The target is a type I restriction modification DNA specificity domain-containing protein from Actinomycetes, possibly a single domain of it.

Target sequence: MLTFEPMLITDVFQTYRQVPSWLNLNEVVAGLALYPHVTNSANANSVAGFISEQQQHPNPGNAITVGIDTQVVAYQPVPFYGATKVFELRSSSLSEASALVLVASLKRALEKFSWGHKASATRLAKTRFMVPVSYDNDGNRKVDWDSIELYGRWLIAQVESRMNCALPA

Starting binder sequence: MSEKIIKSIAETASFAQIFAIRDGGAKEELKSFGKLLRSSFNEEKRKEFLDELGISESEIDDIDVVVFKLKKYLKK

A model of the two together, with the target as the first chain:
């Protein structure tokens, strides 16, 4: 059983910053479709296209991205470039499985922002979202990364079971 | 075509697919993935990509087919 409690984004993730490797769409040098270019789009995992390696090395994969202008949240499993105003969230405990849980919770928490009340770096730093927690013997509240991982893995298994029943021959 | 390219596209598409399905969600947001793949390649490279993976032009908008064939290719 999971116990969800509100925690600050900055208390859950060790990294919270604008992605260091970013460029605008008009700055992309054409080449092989290798790395996702992550923007503020709500569609296609926030990806506007796959682009070649640019002058900067891509941001490492395994990060949650937040587009400030649209409040879109996605998970990037592979190395990627961002557009302007794309932030990344990282933790050493983050995985595809835990991201399924945390991205969904972040999306709900960010629903309060809109075009007229946009998220900002400061507002995100003050934003709480519901996270599975546990308490140690001293009563200290901790992010329950193990339970998040197990729950995320269970969700993946449920989805894969549904897909196996629906896959073409 | 580079296995690194195929893996990058496959991993990105797979997460989007799983996330959309886990809520019993609509695949409407995933239709744009086909447009994304079309725009990320020029016509010649897109044809090479699709031919190599055995994906027809009519299938590119079906994320379930695309992800399935990408994963099949990576397993050989």
């Amino acid at each position: 059983m999971l116990t969800f409690e509100p925690m600050l984004i900055t208390d859950v993730f060790q990294t919270y910053r604008q992605v260091p490797s970013w460029l605008n769409l008009n700055e992309v040098v054409a080449g092989l479709a290798l790395y996702p270019h992550v923007t503020n789009s709500a569609n296609a995992n926030s990806v506007a296209g796959f682009i070649s390696e640019q002058q900067q090395h891509p941001n490492p994969g395994n990060a949650i991205t937040v587009g400030i202008d649209t409040q879109v949240v996605a998970y990037q499993p592979v190395p990627f470039y961002g557009a302007t105003k794309v932030f990344e969230l990282r933790s050493s405990s983050l995985s595809e499985a835990s991201a399924l849980v945390l991205v969904a919770s972040l999306k709900r928490a960010l629903e309060k922002f809109s075009w007229g009340h946009k998220a900002s770096a400061t507002r995100l730093a003050k934003t709480r979202f519901m996270v599975p927690v546990s308490y140690d013997n001293d009563g200290n509240r901790k992010v329950d990364w193990d339970s998040i991982e197990l729950y995320g893995r269970w969700l993946i298994a449920q989805v894969e079971s549904r897909m196996n029943c629906a896959l073409p021959a | 075509m580079s296995e690194k390219i195929i893996k990058s596209i496959a991993e990105t598409a797979s997460f989007a697919q799983i996330f959309a399905i886990r809520d019993g969600g609509a695949k409407e947001e995933l239709k744009s993935f086909g447009k994304l793949l079309r725009s990320s390649f020029n016509e010649e490279k897109r044809k090479e990509f699709l031919d190599e993976l055995g994906i027809s032009e009519s299938e590119i908008d079906d994320i379930d087919v695309v992800v399935f064939k990408l994963k099949k290719y990576l397993k050989k």

All structures and binding outcomes here are computational predictions, and none has been measured.

The first mutant changes binder glutamate 11 to glutamine and serine 39 to lysine. Glu11, in helix 1, rests against target Pro77 and Val78, while Ser39, in helix 2, has no steady contact. Predicted affinity falls sharply. Gln11 keeps the same neighbours and Lys39 hydrogen bonds to the backbone of target Ala48, so the contacts do not explain the drop. Both substitutions make the binder more positive, but their effects cannot be separated.

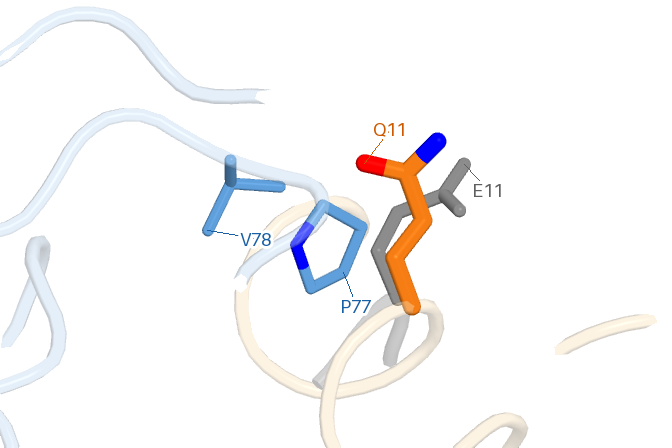
Glutamate 11 to glutamine beside target Pro77 and Val78, with the old side chain gray, the new one orange and target residues blue. These views use one predicted model apiece and draw its polar contacts as dashes; the discussion ignores those that don't recur across predictions.

Next, phenylalanine 41 goes to tyrosine, in a binder loop where the ring touches target Ala33. The modelled interface deteriorates badly. Tyr41 keeps that contact and adds a hydrogen bond to the Ala33 backbone. The hydroxyl may cost more to strip of water and accommodate than the bond repays.

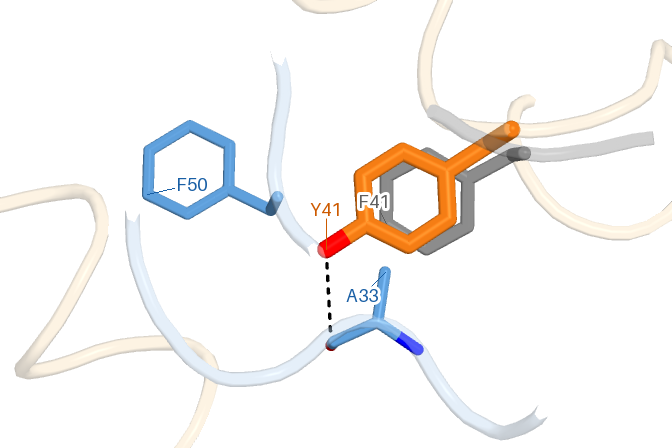
Phenylalanine 41 to tyrosine, with target Ala33 and Phe50.

Binder phenylalanine 19, in helix 1, lies across Leu100, Val103, Ala104 and Lys107 of a target helix. Changing it to leucine is expected to reduce affinity greatly. Leu19 reaches only Leu100 and Val103. Its branched shape may suit this surface less well than a flat ring, though the lost contacts alone need not account for the result.

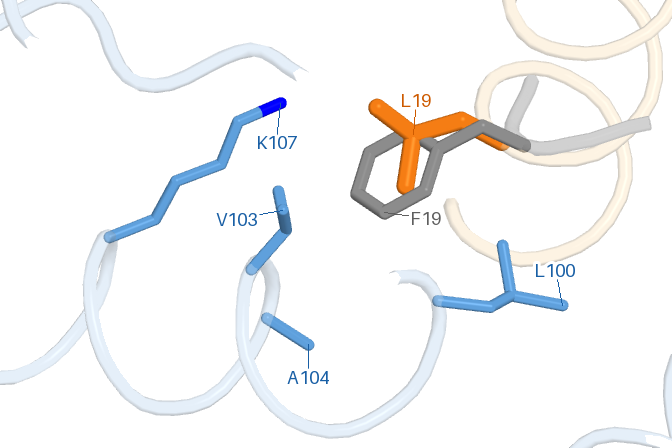
Phenylalanine 19 to leucine, with target Leu100, Val103, Ala104 and Lys107.

The following mutant takes isoleucine 60 to leucine, a position in binder helix 4 with no steady target contact. Predicted affinity rises, and this becomes the current lead. Leu60 also stays clear of the target, but in helix 2, binder Glu29 gains a backbone-to-backbone hydrogen bond with target Ala44, and binder Leu37 now meets target Phe50. The effect is presumably indirect: leucine is comfortable in helices and may repack the binder so that helix 2 sits better.

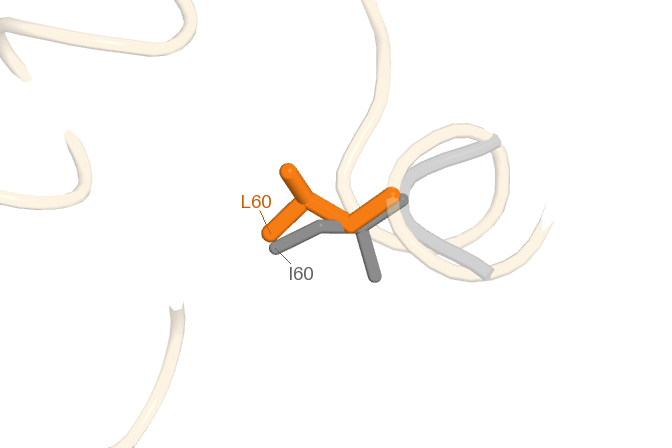
Isoleucine 60 to leucine, with no target residue near enough to draw.

On the new lead, alanine 16 goes to isoleucine in helix 1, where the methyl group touches target Asn45. Predicted affinity is much lower. Ile16 contacts both Ala44 and Asn45 of this target loop, and binder Glu29 trades its bond with Ala44 for one to the Asn45 backbone. The larger side chain probably crowds the loop.

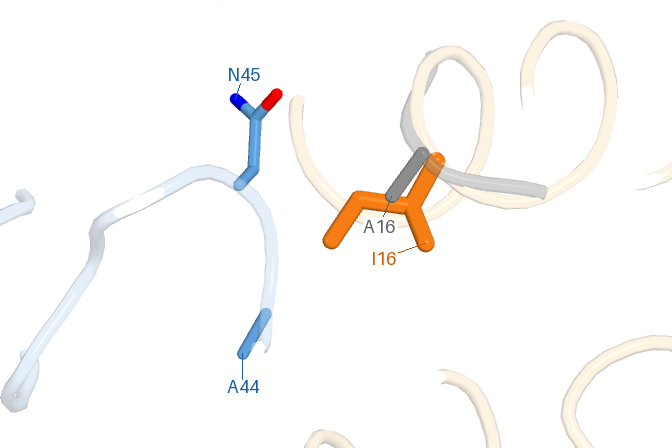
Alanine 16 to isoleucine, with target Ala44 and Asn45.

Binder aspartate 23, in helix 1, has no steady partner on the target. Changing aspartate 23 to glutamate leaves predicted affinity about the same, and the current lead stands. The longer side chain forms a salt bridge with target Arg108, but such a pair at the rim of an interface may gain little over contact with water.

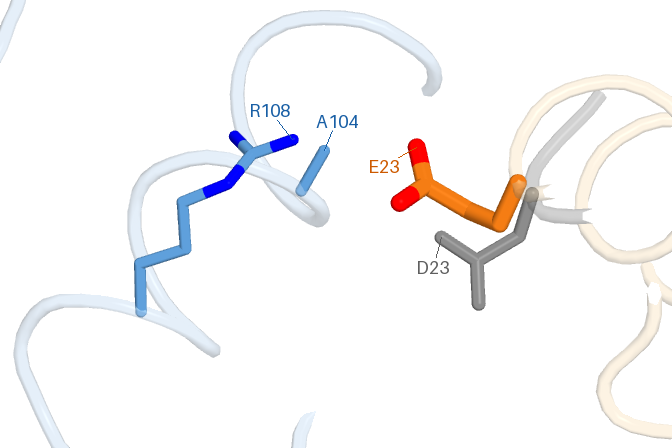
Aspartate 23 to glutamate, with target Ala104 and Arg108.

Another mutant changes binder alanine 16 to valine, again against target Asn45. This is expected to hurt considerably. Val16 still touches Asn45, but the backbone bond between binder Glu29 and target Ala44 disappears. Valine, like isoleucine, branches close to the backbone, which likely fits both the tight space and the helix poorly.

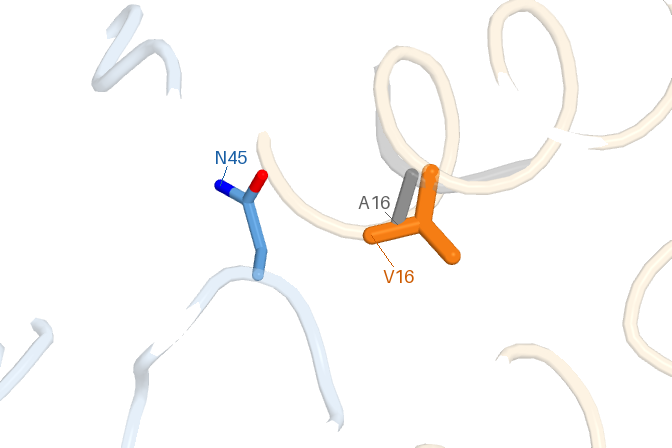
Alanine 16 to valine, with target Asn45.

Two substitutions come together next, arginine 22 to lysine and leucine 36 to isoleucine. In the current lead, Arg22 of helix 1 lies against target Leu100 and Leu155, and Leu36 of helix 2 against target Val47, Gly49 and Phe50. The modelled interface improves, and both are carried forward in the new lead. Lys22 touches only Leu100, while Ile36 keeps the leucine's partners and adds Ala48. A closer fit along this target strand is a plausible reason, but neither substitution can be credited alone.

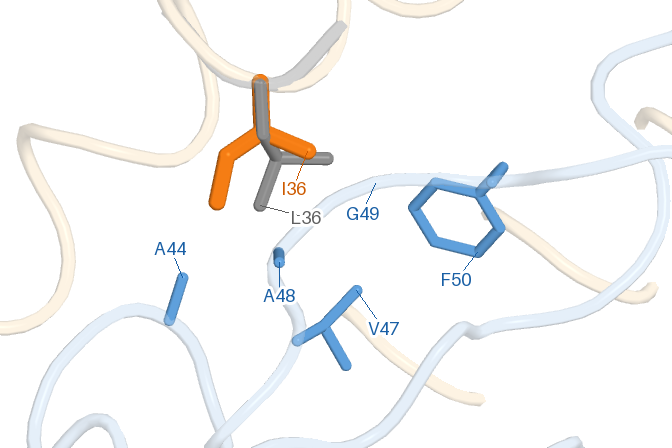
Leucine 36 to isoleucine, with target Ala44, Val47, Ala48, Gly49 and Phe50.

Binder aspartate 23, still without a steady contact, goes to glutamate on this background. Predicted affinity holds level, and the lead is retained. Glu23 only grazes target Ala104 and Arg108, and binder Lys22 picks up target Leu155. The earlier salt bridge does not recur, which suggests a loose pairing.

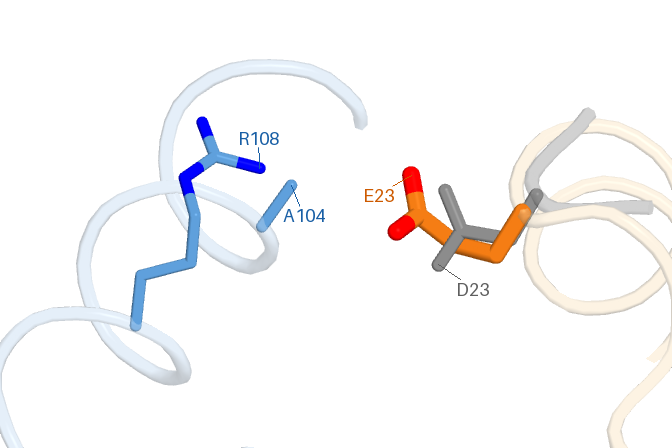
Aspartate 23 to glutamate, beside target Ala104 and Arg108.

The next mutant combines serine 8 to asparagine with phenylalanine 19 to glutamine, both in helix 1. Ser8 hydrogen bonds to the backbone of target Leu34, and Phe19 covers target Leu100, Val103, Ala104 and Lys107. The modelled interface is about as good as before, so neither is adopted. Asn8 preserves the bond and adds contact with target Val78, whereas Gln19 touches only Leu100. Binder Lys22 gains target Leu155, and binder Phe15 loses target Ala99. Asn8 may offset a loss at position 19, or the ring may matter less than the leucine mutant implies.

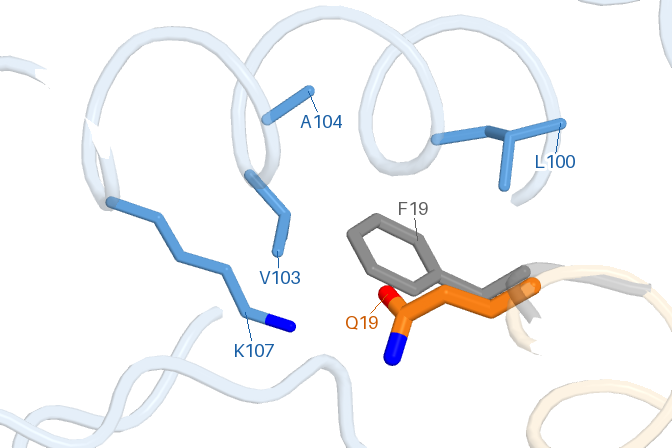
Phenylalanine 19 to glutamine, with target Leu100, Val103, Ala104 and Lys107.

The same binder positions, with the same starting contacts, now take serine 8 to threonine and phenylalanine 19 to tyrosine. Predicted affinity drops steeply. Tyr19 keeps all the phenylalanine's partners, while Thr8 loses the bond to target Leu34 and leans on target Phe50. That missing bond is a possible cause, though the pair does not isolate it.

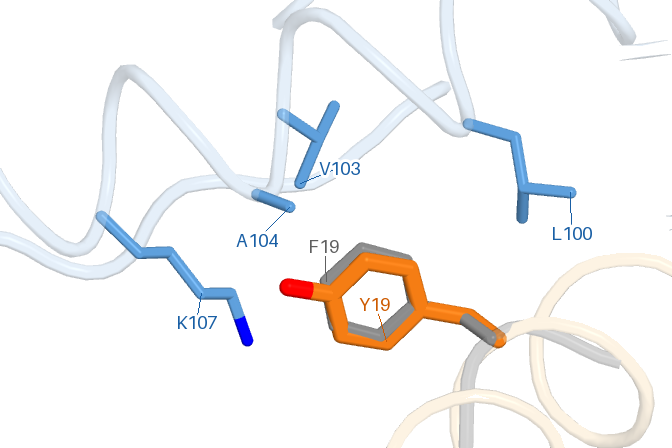
Phenylalanine 19 to tyrosine, with target Leu100, Val103, Ala104 and Lys107.

Binder alanine 16 to isoleucine, at the contact with target Asn45, is repeated on the current lead. It is expected to reduce affinity, though less severely than before. Ile16 again touches target Ala44 and Asn45, binder Lys22 gains target Leu155, and binder Phe15 loses target Ala99. The Glu29 bond survives this time, so crowding seems a better common explanation than loss of that bond.

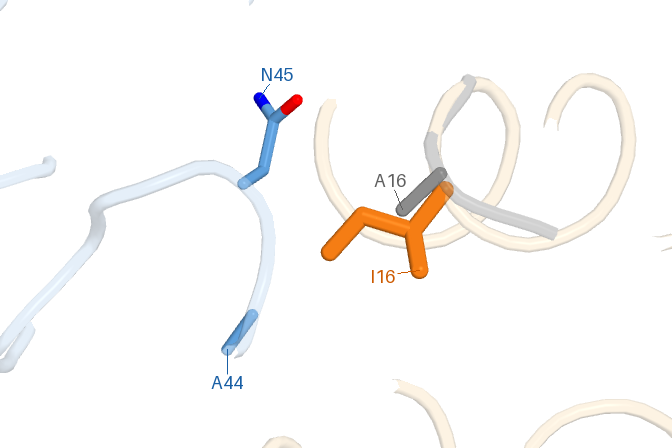
Alanine 16 to isoleucine, beside target Ala44 and Asn45.

In helix 2, binder leucine 37 sits against target Phe50. With leucine 37 changed to arginine, predicted affinity is far lower. The mutant cannot be placed reliably on the target, so its contacts are unknown. A long, charged side chain probably disrupts the nonpolar packing around Phe50.

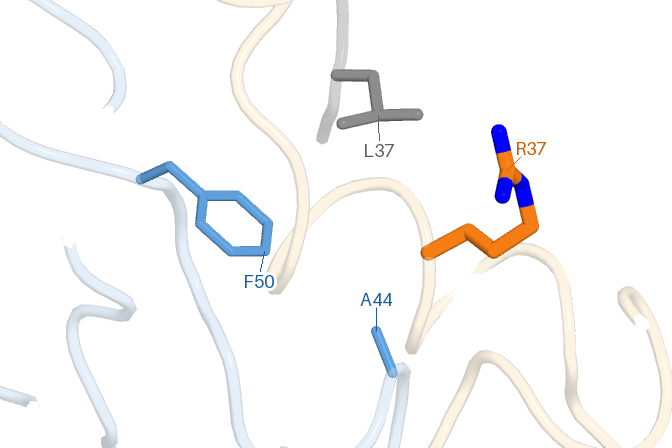
Leucine 37 to arginine, laid onto the earlier design's pose, with target Ala44 and Phe50.

Phenylalanine 19 to tyrosine is now paired with lysine 72 to arginine. Binder Phe19 spans the target patch from Leu100 to Lys107, and Lys72, in helix 5, has no steady contact. Affinity is expected to stay much the same, and the lead is unchanged. Tyr19 retains the ring's contacts, and Arg72 makes no lasting ones. Tyrosine thus seems tolerated, which points toward Thr8 in the earlier pair without proving it.

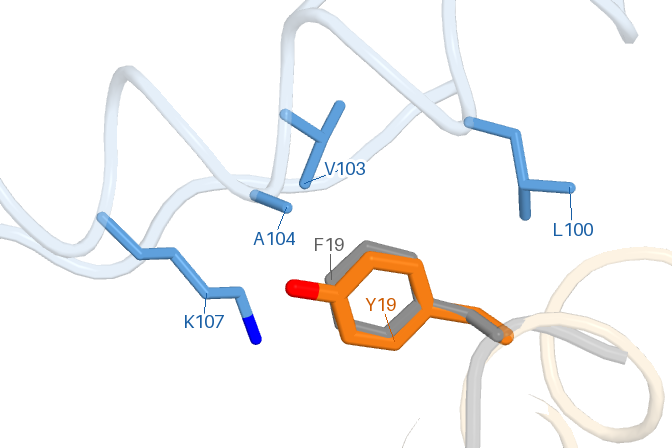
Phenylalanine 19 to tyrosine, against target Leu100, Val103, Ala104 and Lys107.

A further mutant changes isoleucine 21 to valine and lysine 22 to methionine in helix 1. Ile21 touches target Val159 and Met163, and Lys22 touches target Leu100. Predicted affinity scarcely moves, and neither substitution is kept. Val21 holds the same partners, while Met22 contacts both Leu100 and Leu155. This patch may accept various aliphatic chains, including the stem of a lysine.

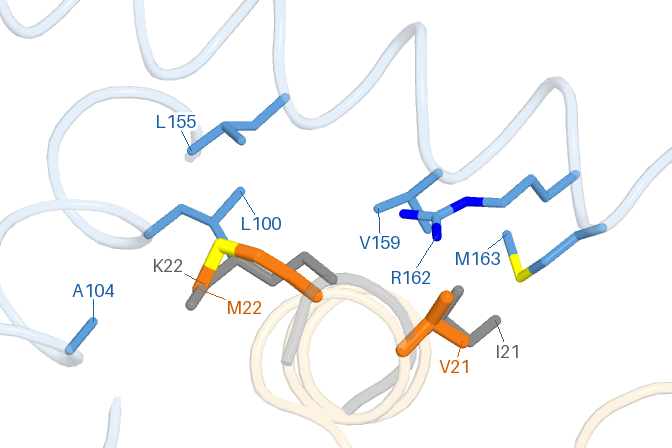
Lysine 22 to methionine and isoleucine 21 to valine, with target Leu100, Ala104, Leu155, Val159, Arg162 and Met163.

The best design overall carries isoleucine 60 to leucine, arginine 22 to lysine and leucine 36 to isoleucine. Its predicted affinity is far higher than that of the starting binder, and its interface is modelled with confidence.

Final binder sequence: MSEKIIKSIAETASFAQIFAIKDGGAKEELKSFGKILRSSFNEEKRKEFLDELGISESELDDIDVVVFKLKKYLKK

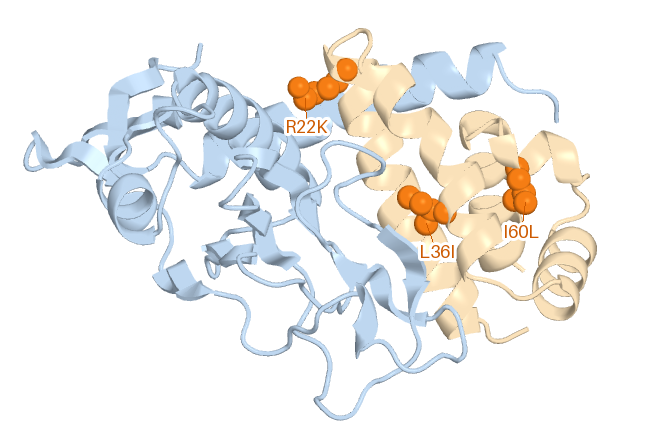
The final complex, with the target pale blue, the binder pale orange and side chains that differ from the start as orange spheres.

The predictions favor a binder that covers two largely nonpolar regions of this target. On the target helices bearing Leu100, Val103, Val159 and Met163, the binder places aromatic Phe15 and Phe19 beside aliphatic Ile18, Ile21 and the stem of Lys22. Around target Phe50, it gathers Ile9, Thr12, Phe33, Ile36 and Leu37, while Ile5 and Phe41 meet target Ala33. Hydrogen bonds run from binder Lys4 to target Tyr35, and from binder Ser8, Glu29 and Ser40 to the target backbone at Leu34, Ala44 and Phe50. Many of these binder positions were never varied, so their roles rest on the modelled structure alone.

Among the binder positions tested, the predictions favor a small alanine at 16, a nonpolar side chain at 37, a side chain at 8 that keeps the backbone bond, and leucine at 60, away from the interface. They disfavor branched residues at 16, leucine at 19, arginine at 37, tyrosine at 41, and Gln11 together with Lys39. An added hydrogen bond or salt bridge is not in itself enough to raise predicted affinity.